Student: The target is a DUF4348 domain-containing protein from Taibaiella.

Target sequence, possibly a single domain: MQNTFSRSFRLDATTEKKFYFVPEQSKDALHYNVHINNDPELKKFVLTKGEGQWKIKEQQIKLPEWVYTLQPQFHEKIEESLDSRK

Starting minibinder: QSIRERKRIFRKIIRRLRRLAKKYASKSIADSVFSVLSLMEQLGVDSDELEEDLIEILNIIRQQ

Here is the predicted structure of the unmutated complex.
């Protein structure tokens, strides 16, 4: 069973944000509901795996570009979390 | 007020949230967990123990 985990990502020399990755198993696939800690706009997004990569699922609320820049790192941390279960 | 006193208050809140999560697997309890995590950061409470307890509550909610 996949567990919720957190990871911090540095945005610049003085700014670091913590993200909570909450797994959810649907009938079709595993996805992660992502919560950004202490976010005044309460940004949330979903990561799904398509073509071997964890990507932000299309949504109506526009996310800032820096979130999309972190997408490869989200992929790495999810894969690390799944591997450490063993 | 000290960081020690703030941690004690958060432990009481976490205990209540854990009890509620075991009785009710609701989205509002999960929202409360994230609110507490946010408040801990705002108040400078950096505790792996408290964070792990709050994450456990999220897992309890998922398993119900």
């Amino acid at each position: 069973m996949q567990n919720t985990f957190s990871r911090s990502f540095r945005l610049d020399a003085t700014t670091e944000k913590k993200f909570y990755f909450v797994p959810e198993q649907s009938k079709d696939a595993l996805h992660y509901n992502v919560h950004i800690n202490n976010d005044p706009e309460l940004k949330k997004f979903v990561l799904t795996k398509g073509e071997g990569q964890w990507k932000i699922k299309e949504q109506q609320i526009k996310l800032p570009e820096w979130v999309y820049t972190l997408q490869p790192q989200f992929h790495e941390k999810i894969e690390e979390s799944l591997d450490s279960r063993k | 007020q000290s960081i020690r006193e703030r941690k004690r208050i958060f432990r009481k809140i976490i205990r209540r949230l854990r009890r509620l999560a075991k009785k009710y697997a609701s989205k509002s309890i999960a929202d409360s967990v994230f609110s507490v995590l946010s408040l801990m950061e705002q108040l400078g409470v950096d505790s792996d123990e408290l964070e792990e307890d709050l994450i456990e509550i999220l897992n309890i909610i998922r398993q119900q």

Every structure here, and every gain, loss or lack of change, is computed rather than measured. What does the binder mutation Glu41→Pro do?

Tutor: It is predicted to weaken binding. Glu41, in the binder's second helix, hydrogen-bonds to target Asn37, whereas proline only grazes target Asn38 and may also strain the helix. The starting design remains the parent, which changes only when a variant beats it.

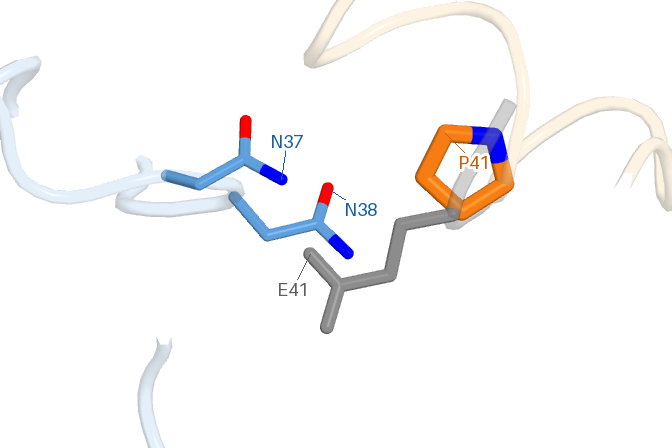
Glu41→Pro beside target Asn37 and Asn38, with the old side chain gray, the new one orange and target residues blue. Dashes in these pictures mark polar contacts in a single prediction; the text counts only contacts that most of the models share.

Student: What about Glu41→Gln/Asn59→Val?

Tutor: This is expected to be a much weaker binder, and it has no reliable placement on the target. Valine cannot reproduce the side-chain hydrogen bonding between Asn59, in the third helix, and target Thr4, though either mutation could be responsible.

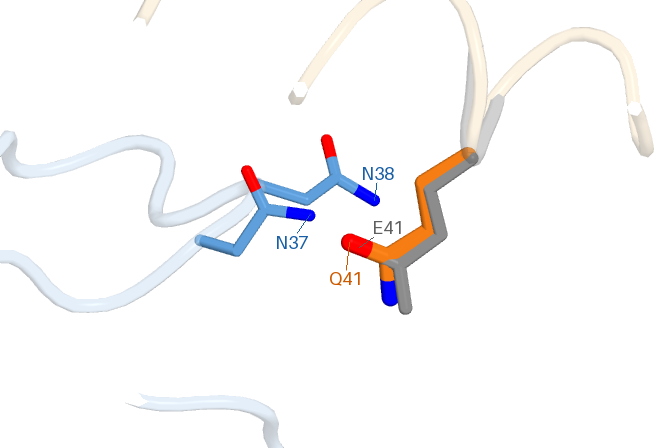
Glu41→Gln overlaid on the parent's pose, near target Asn37 and Asn38.

Student: And Phe34→Trp/Ile55→Leu?

Tutor: The modelled interface improves, and this becomes the parent. In the second helix, the larger ring of Trp34 keeps target Tyr20 and His35 and also reaches Val22. In the third, Leu55 adds target Phe5 to its packing against Thr4 and Tyr20. Broader packing plausibly outweighs hydrogen bonds lost elsewhere, but the credit cannot be divided.

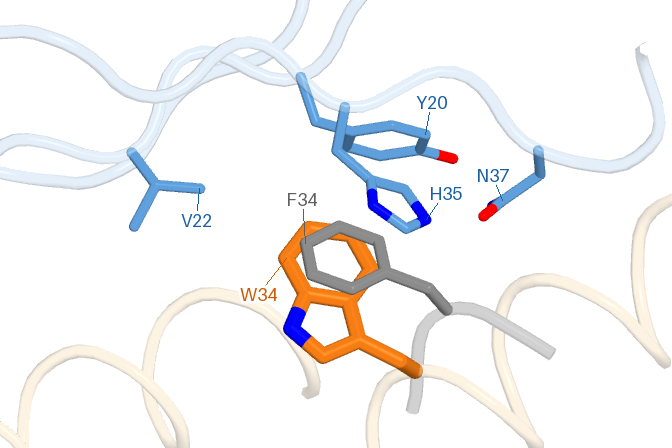
Phe34→Trp among target Tyr20, Val22, His35 and Asn37.

Student: How does Leu58→Phe fare?

Tutor: It is inferior by the score. The ring rests against target Thr4, which leucine only brushed, but binder Asn59 loses a hydrogen bond to Thr4 and binder Arg62 loses its hold on target Pro23. The added bulk seems to displace its neighbours in the third helix.

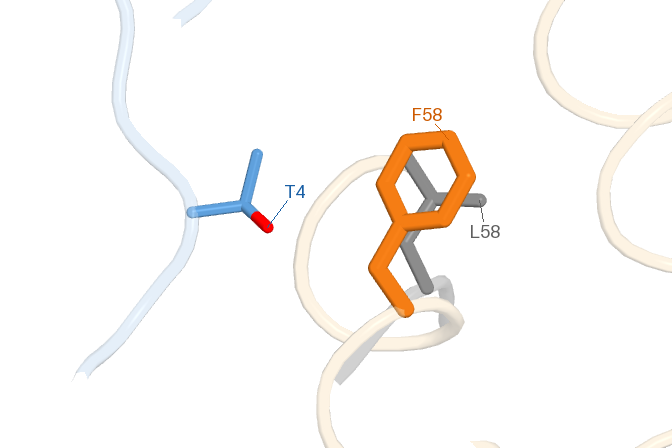
Leu58→Phe next to target Thr4.

Student: What happens with Leu37→Ala?

Tutor: It is predicted to strengthen binding and is carried forward. Binder Ala37 still touches target Tyr20, and its backbone now hydrogen-bonds to target Asn37. Binder Ser38 and Glu51 regain hydrogen bonds to target Asn37 and Tyr20 respectively, although some other contacts go. A smaller side chain probably lets the second helix settle closer.

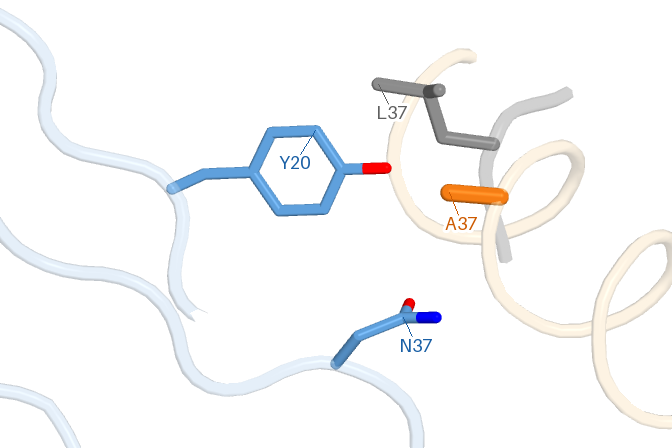
Leu37→Ala beside target Tyr20 and Asn37.

Student: And Arg62→Val?

Tutor: Predicted binding is about the same, so the parent stays. Near the binder's end, arginine hydrogen-bonds to the backbone of target Gln2 and leans on Pro23, while valine merely skims Val22 and Pro23. Those arginine contacts appear dispensable.

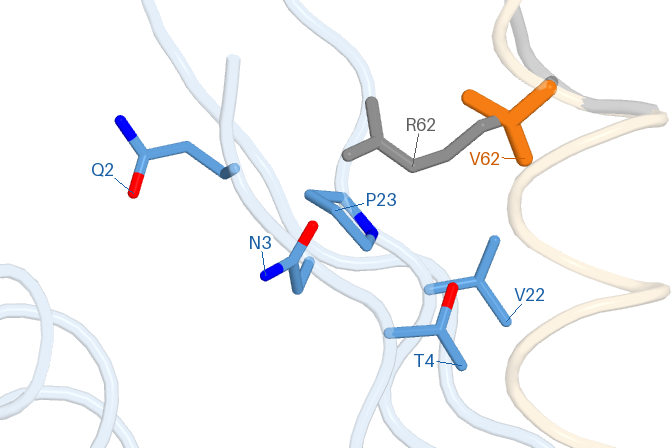
Arg62→Val near target Gln2, Val22 and Pro23.

Student: What of Gln42→Asn/Glu51→Gln/Leu55→Gly?

Tutor: The modelled interface deteriorates sharply, leaving no dependable bound structure. Glutamine lacks the charge for Glu51's salt bridge to target Lys18, glycine removes Leu55's packing, and the shorter Asn42 may miss target Asn38. Any of these could contribute.

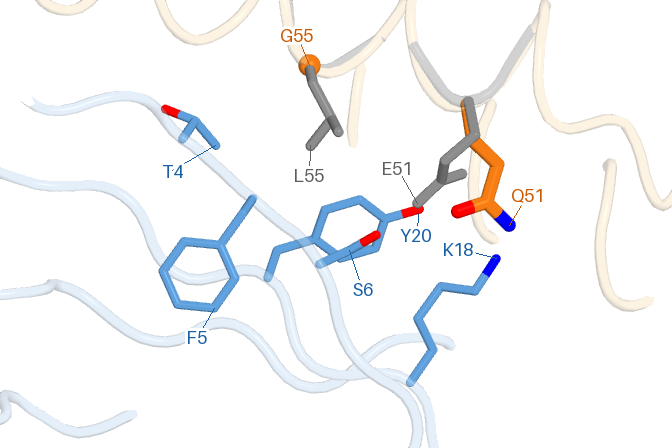
Glu51→Gln/Leu55→Gly overlaid on the parent's pose, with target Thr4, Phe5, Ser6, Lys18 and Tyr20.

Student: And Ser38→Asn/Glu41→Met/Leu55→Tyr?

Tutor: That is far inferior by the score, and its position on the target is uncertain. Methionine cannot replace Glu41's hydrogen bonds to target Asn37 and Asn38, and tyrosine may crowd the space leucine filled, but both explanations are inferences.

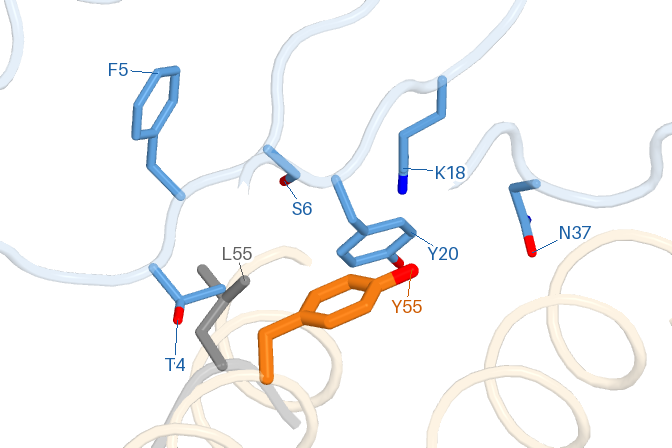
Leu55→Tyr overlaid on the parent's pose, near target Thr4, Phe5 and Tyr20.

Student: What does Trp34→Phe/Glu51→Asp do?

Tutor: It is predicted to impair binding. Phe34 gives up target Val22. Asp51 keeps the salt bridge to target Lys18, but loses glutamate's packing and its hydrogen bonds to target Ser6 and Tyr20. Reach may therefore matter as well as charge, though the mutations are not separated.

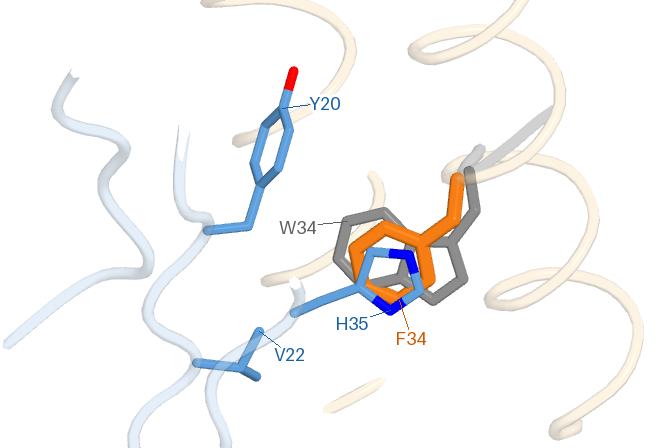
Trp34→Phe against target Tyr20, Val22 and His35.

Student: And Glu51→Trp alone?

Tutor: A much weaker binder is expected, with no convincing docked arrangement. Here the loss traces to one position in the third helix. A bulky, neutral ring presumably cannot replace the carboxylate linking target Ser6, Lys18 and Tyr20.

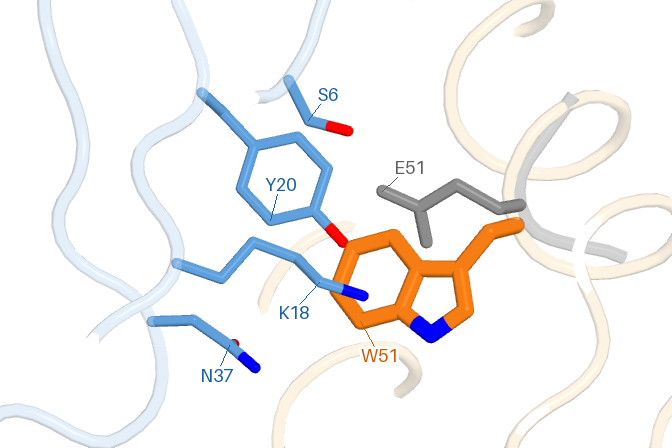
Glu51→Trp overlaid on the parent's pose, by target Ser6, Lys18 and Tyr20.

Student: How about Trp34→Gln/Asn59→Tyr?

Tutor: It is predicted to weaken binding greatly, and the new contacts cannot be trusted. Likely costs are removing the aromatic ring from target Tyr20 and His35, and putting a large ring where a small amide bonded to target Thr4.

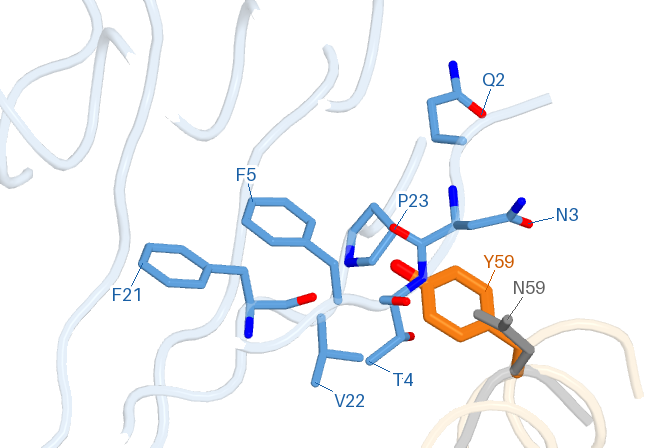
Asn59→Tyr overlaid on the parent's pose, near target Gln2, Asn3, Thr4 and Pro23.

Student: And Glu41→Asp?

Tutor: It is roughly level by the score and is not kept. Glutamate hydrogen-bonds to target Asn37 and Asn38, while aspartate bonds to and rests against Asn38 alone. A shorter acid apparently serves here.

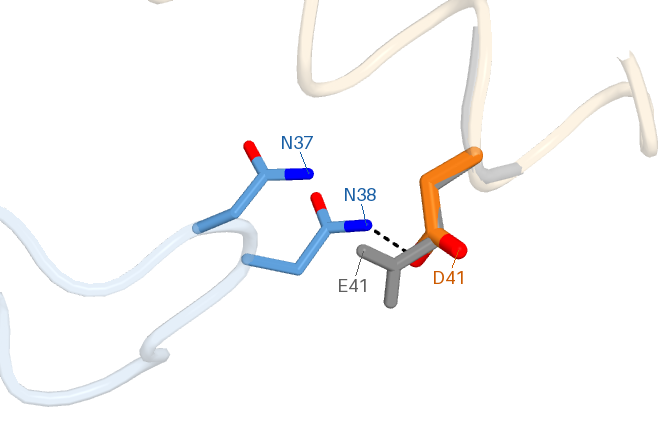
Glu41→Asp beside target Asn37 and Asn38.

Student: What comes of Ser38→Asn/Asn59→His/Arg62→Phe?

Tutor: The modelled interface deteriorates greatly. Binder Asn38 engages target Asn38 but loses serine's backbone bond to target Asn37. His59 abandons target Thr4 to lie against Gln2, and Phe62 trades arginine's contacts for target Val22. Since valine was tolerated at binder position 62, the other mutations are likelier culprits.

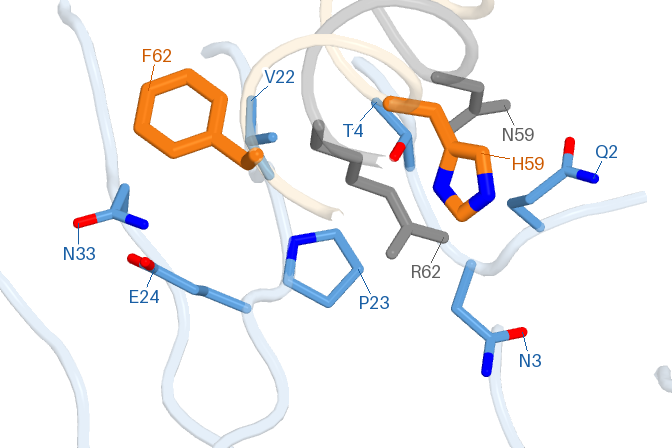
Arg62→Phe/Asn59→His among target Gln2, Thr4, Val22 and Pro23.

Student: And Trp34→Gln/Glu41→Tyr/Gln42→Arg?

Tutor: This variant is expected to be a far weaker binder and cannot be placed with confidence. It removes the ring at binder position 34 and puts bulkier groups opposite target Asn37 and Asn38, possibly disrupting packing and hydrogen bonding together.

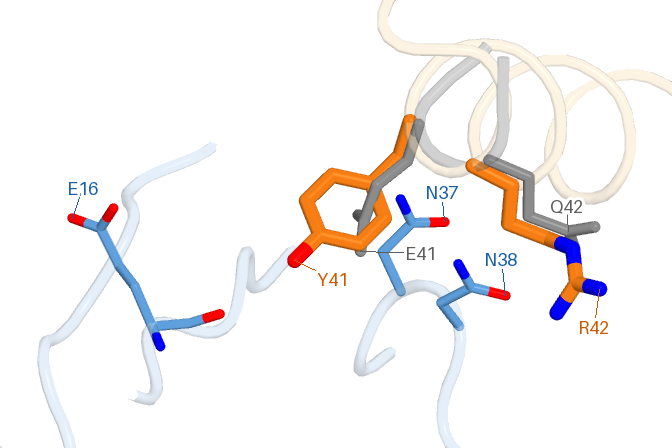
Glu41→Tyr/Gln42→Arg overlaid on the parent's pose, with target Glu16, Asn37 and Asn38.

Student: What about Trp34→Tyr/Glu51→Trp/Arg62→Ile?

Tutor: By the score it is greatly inferior, and no clear binding mode emerges. Glu51→Trp did the same alone, so this says little about the other two mutations.

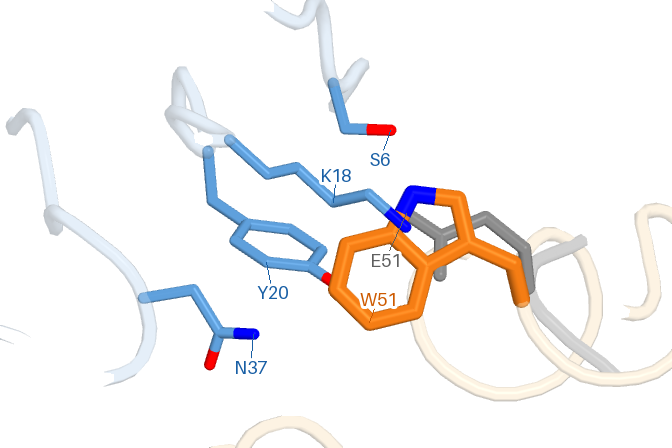
Glu51→Trp overlaid on the parent's pose, facing target Ser6, Lys18 and Tyr20.

Student: And Glu41→Val/Leu55→Phe/Leu58→Ile?

Tutor: It is predicted to impair binding severely, leaving the bound geometry unresolved. Valine removes a polar partner for target Asn37 and Asn38, and Phe55 may fit poorly against target Thr4, Phe5 and Tyr20. Valine and isoleucine also branch near the backbone, which generally suits helices less well.

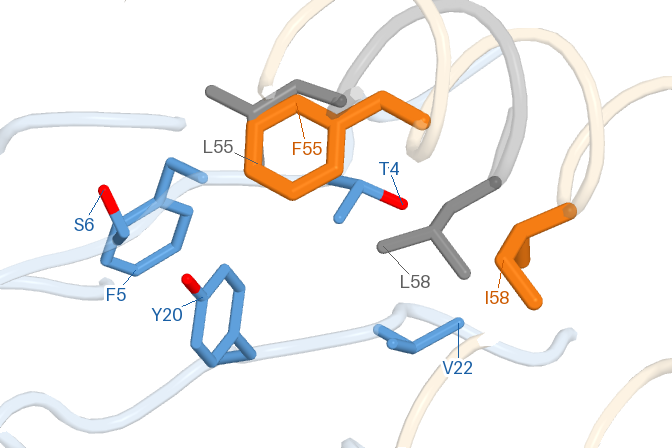
Leu55→Phe/Leu58→Ile near target Thr4, Phe5, Tyr20 and Val22.

Student: How does Ser38→Met/Leu55→Glu/Arg62→Ala do?

Tutor: The modelled interface deteriorates markedly. Met38 loses serine's hydrogen bond to target Asn38, and Ala62 hardly reaches the target. Glu55 keeps leucine's packing partners and even adds hydrogen bonds to target Ser6, so the contacts do not readily explain so large a drop. Burying another acid near binder Glu51 may be costly.

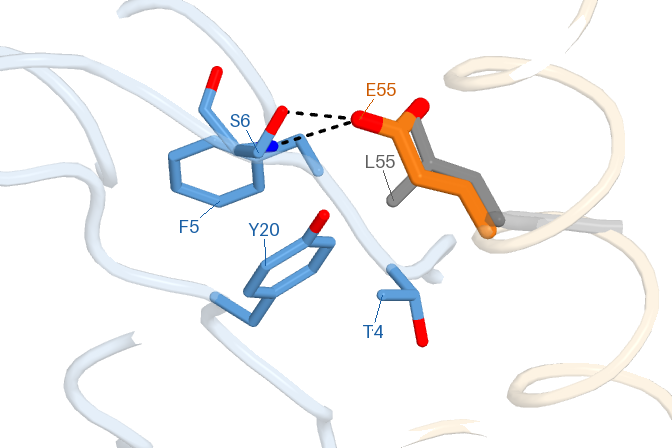
Leu55→Glu among target Thr4, Phe5, Ser6 and Tyr20.

Student: And Trp34→Tyr/Leu39→Glu/Asn59→Asp?

Tutor: It is predicted to improve binding and becomes the parent. Tyr34 keeps target Tyr20 and His35 but releases Val22, so that contact seems optional. Asp59 preserves the hydrogen bonds to target Thr4 and adds packing against Asn3. Binder position 39 has no lasting target contact before or after, and no single mutation can be credited.

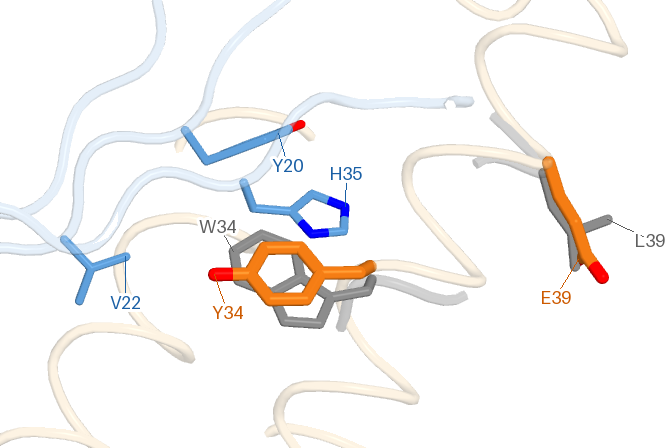
Trp34→Tyr/Leu39→Glu with target Tyr20, Val22 and His35.

Student: What does Ala37→Gly do?

Tutor: It is expected to give a weaker binder, so alanine stays. Glycine makes a backbone hydrogen bond to target Asn37 but loses the packing against Tyr20, and binder Ser38 rearranges its bonds. Alanine's methyl seems to offer contact and helix stability without leucine's bulk.

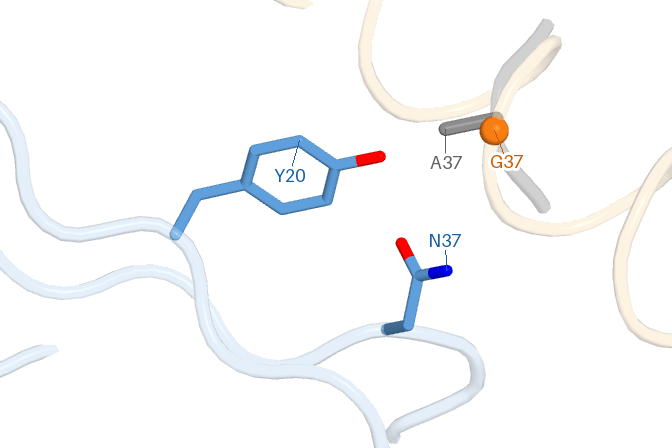
Ala37→Gly beside target Tyr20 and Asn37.

Student: Which design is best overall?

Tutor: The one carrying Phe34→Tyr/Leu37→Ala/Leu39→Glu/Ile55→Leu/Asn59→Asp relative to the start. It is expected to be a much stronger binder than the starting design, and its interface is modelled with confidence.

Final sequence: QSIRERKRIFRKIIRRLRRLAKKYASKSIADSVYSVASEMEQLGVDSDELEEDLLEILDIIRQQ

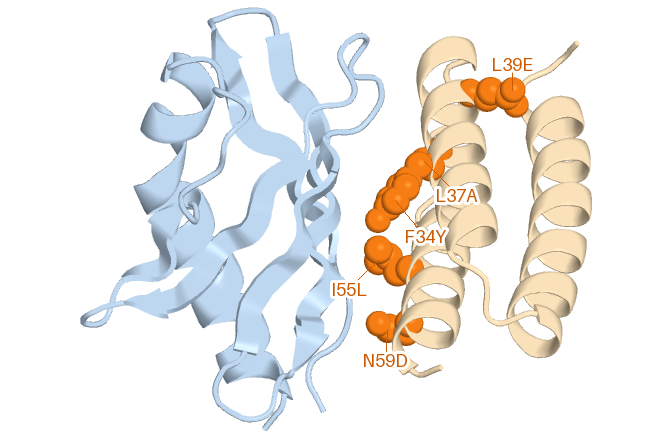
The whole final complex, with the target pale blue, the binder pale orange and side chains that differ from the start as orange spheres.

Student: So what does this target want from a binder?

Tutor: The predictions favor two helices packed around target Tyr20, with an aromatic ring at binder position 34, alanine at 37 and leucine at 55. They favor Glu51, whose length and charge connect target Ser6, Lys18 and Tyr20. Polar residues flank this centre: binder Ser38, Gln42 and an acid at 41 face target Asn37 and Asn38, while aspartate or asparagine at binder position 59 bonds to target Thr4. Binder position 62 looks more forgiving.

They disfavor proline at binder position 41, tryptophan at 51, phenylalanine at 58 and glycine at 37. With less certainty, because these came in combinations, they also argue against glutamine at 34, rings at 59, and glycine, an acid or an aromatic at 55.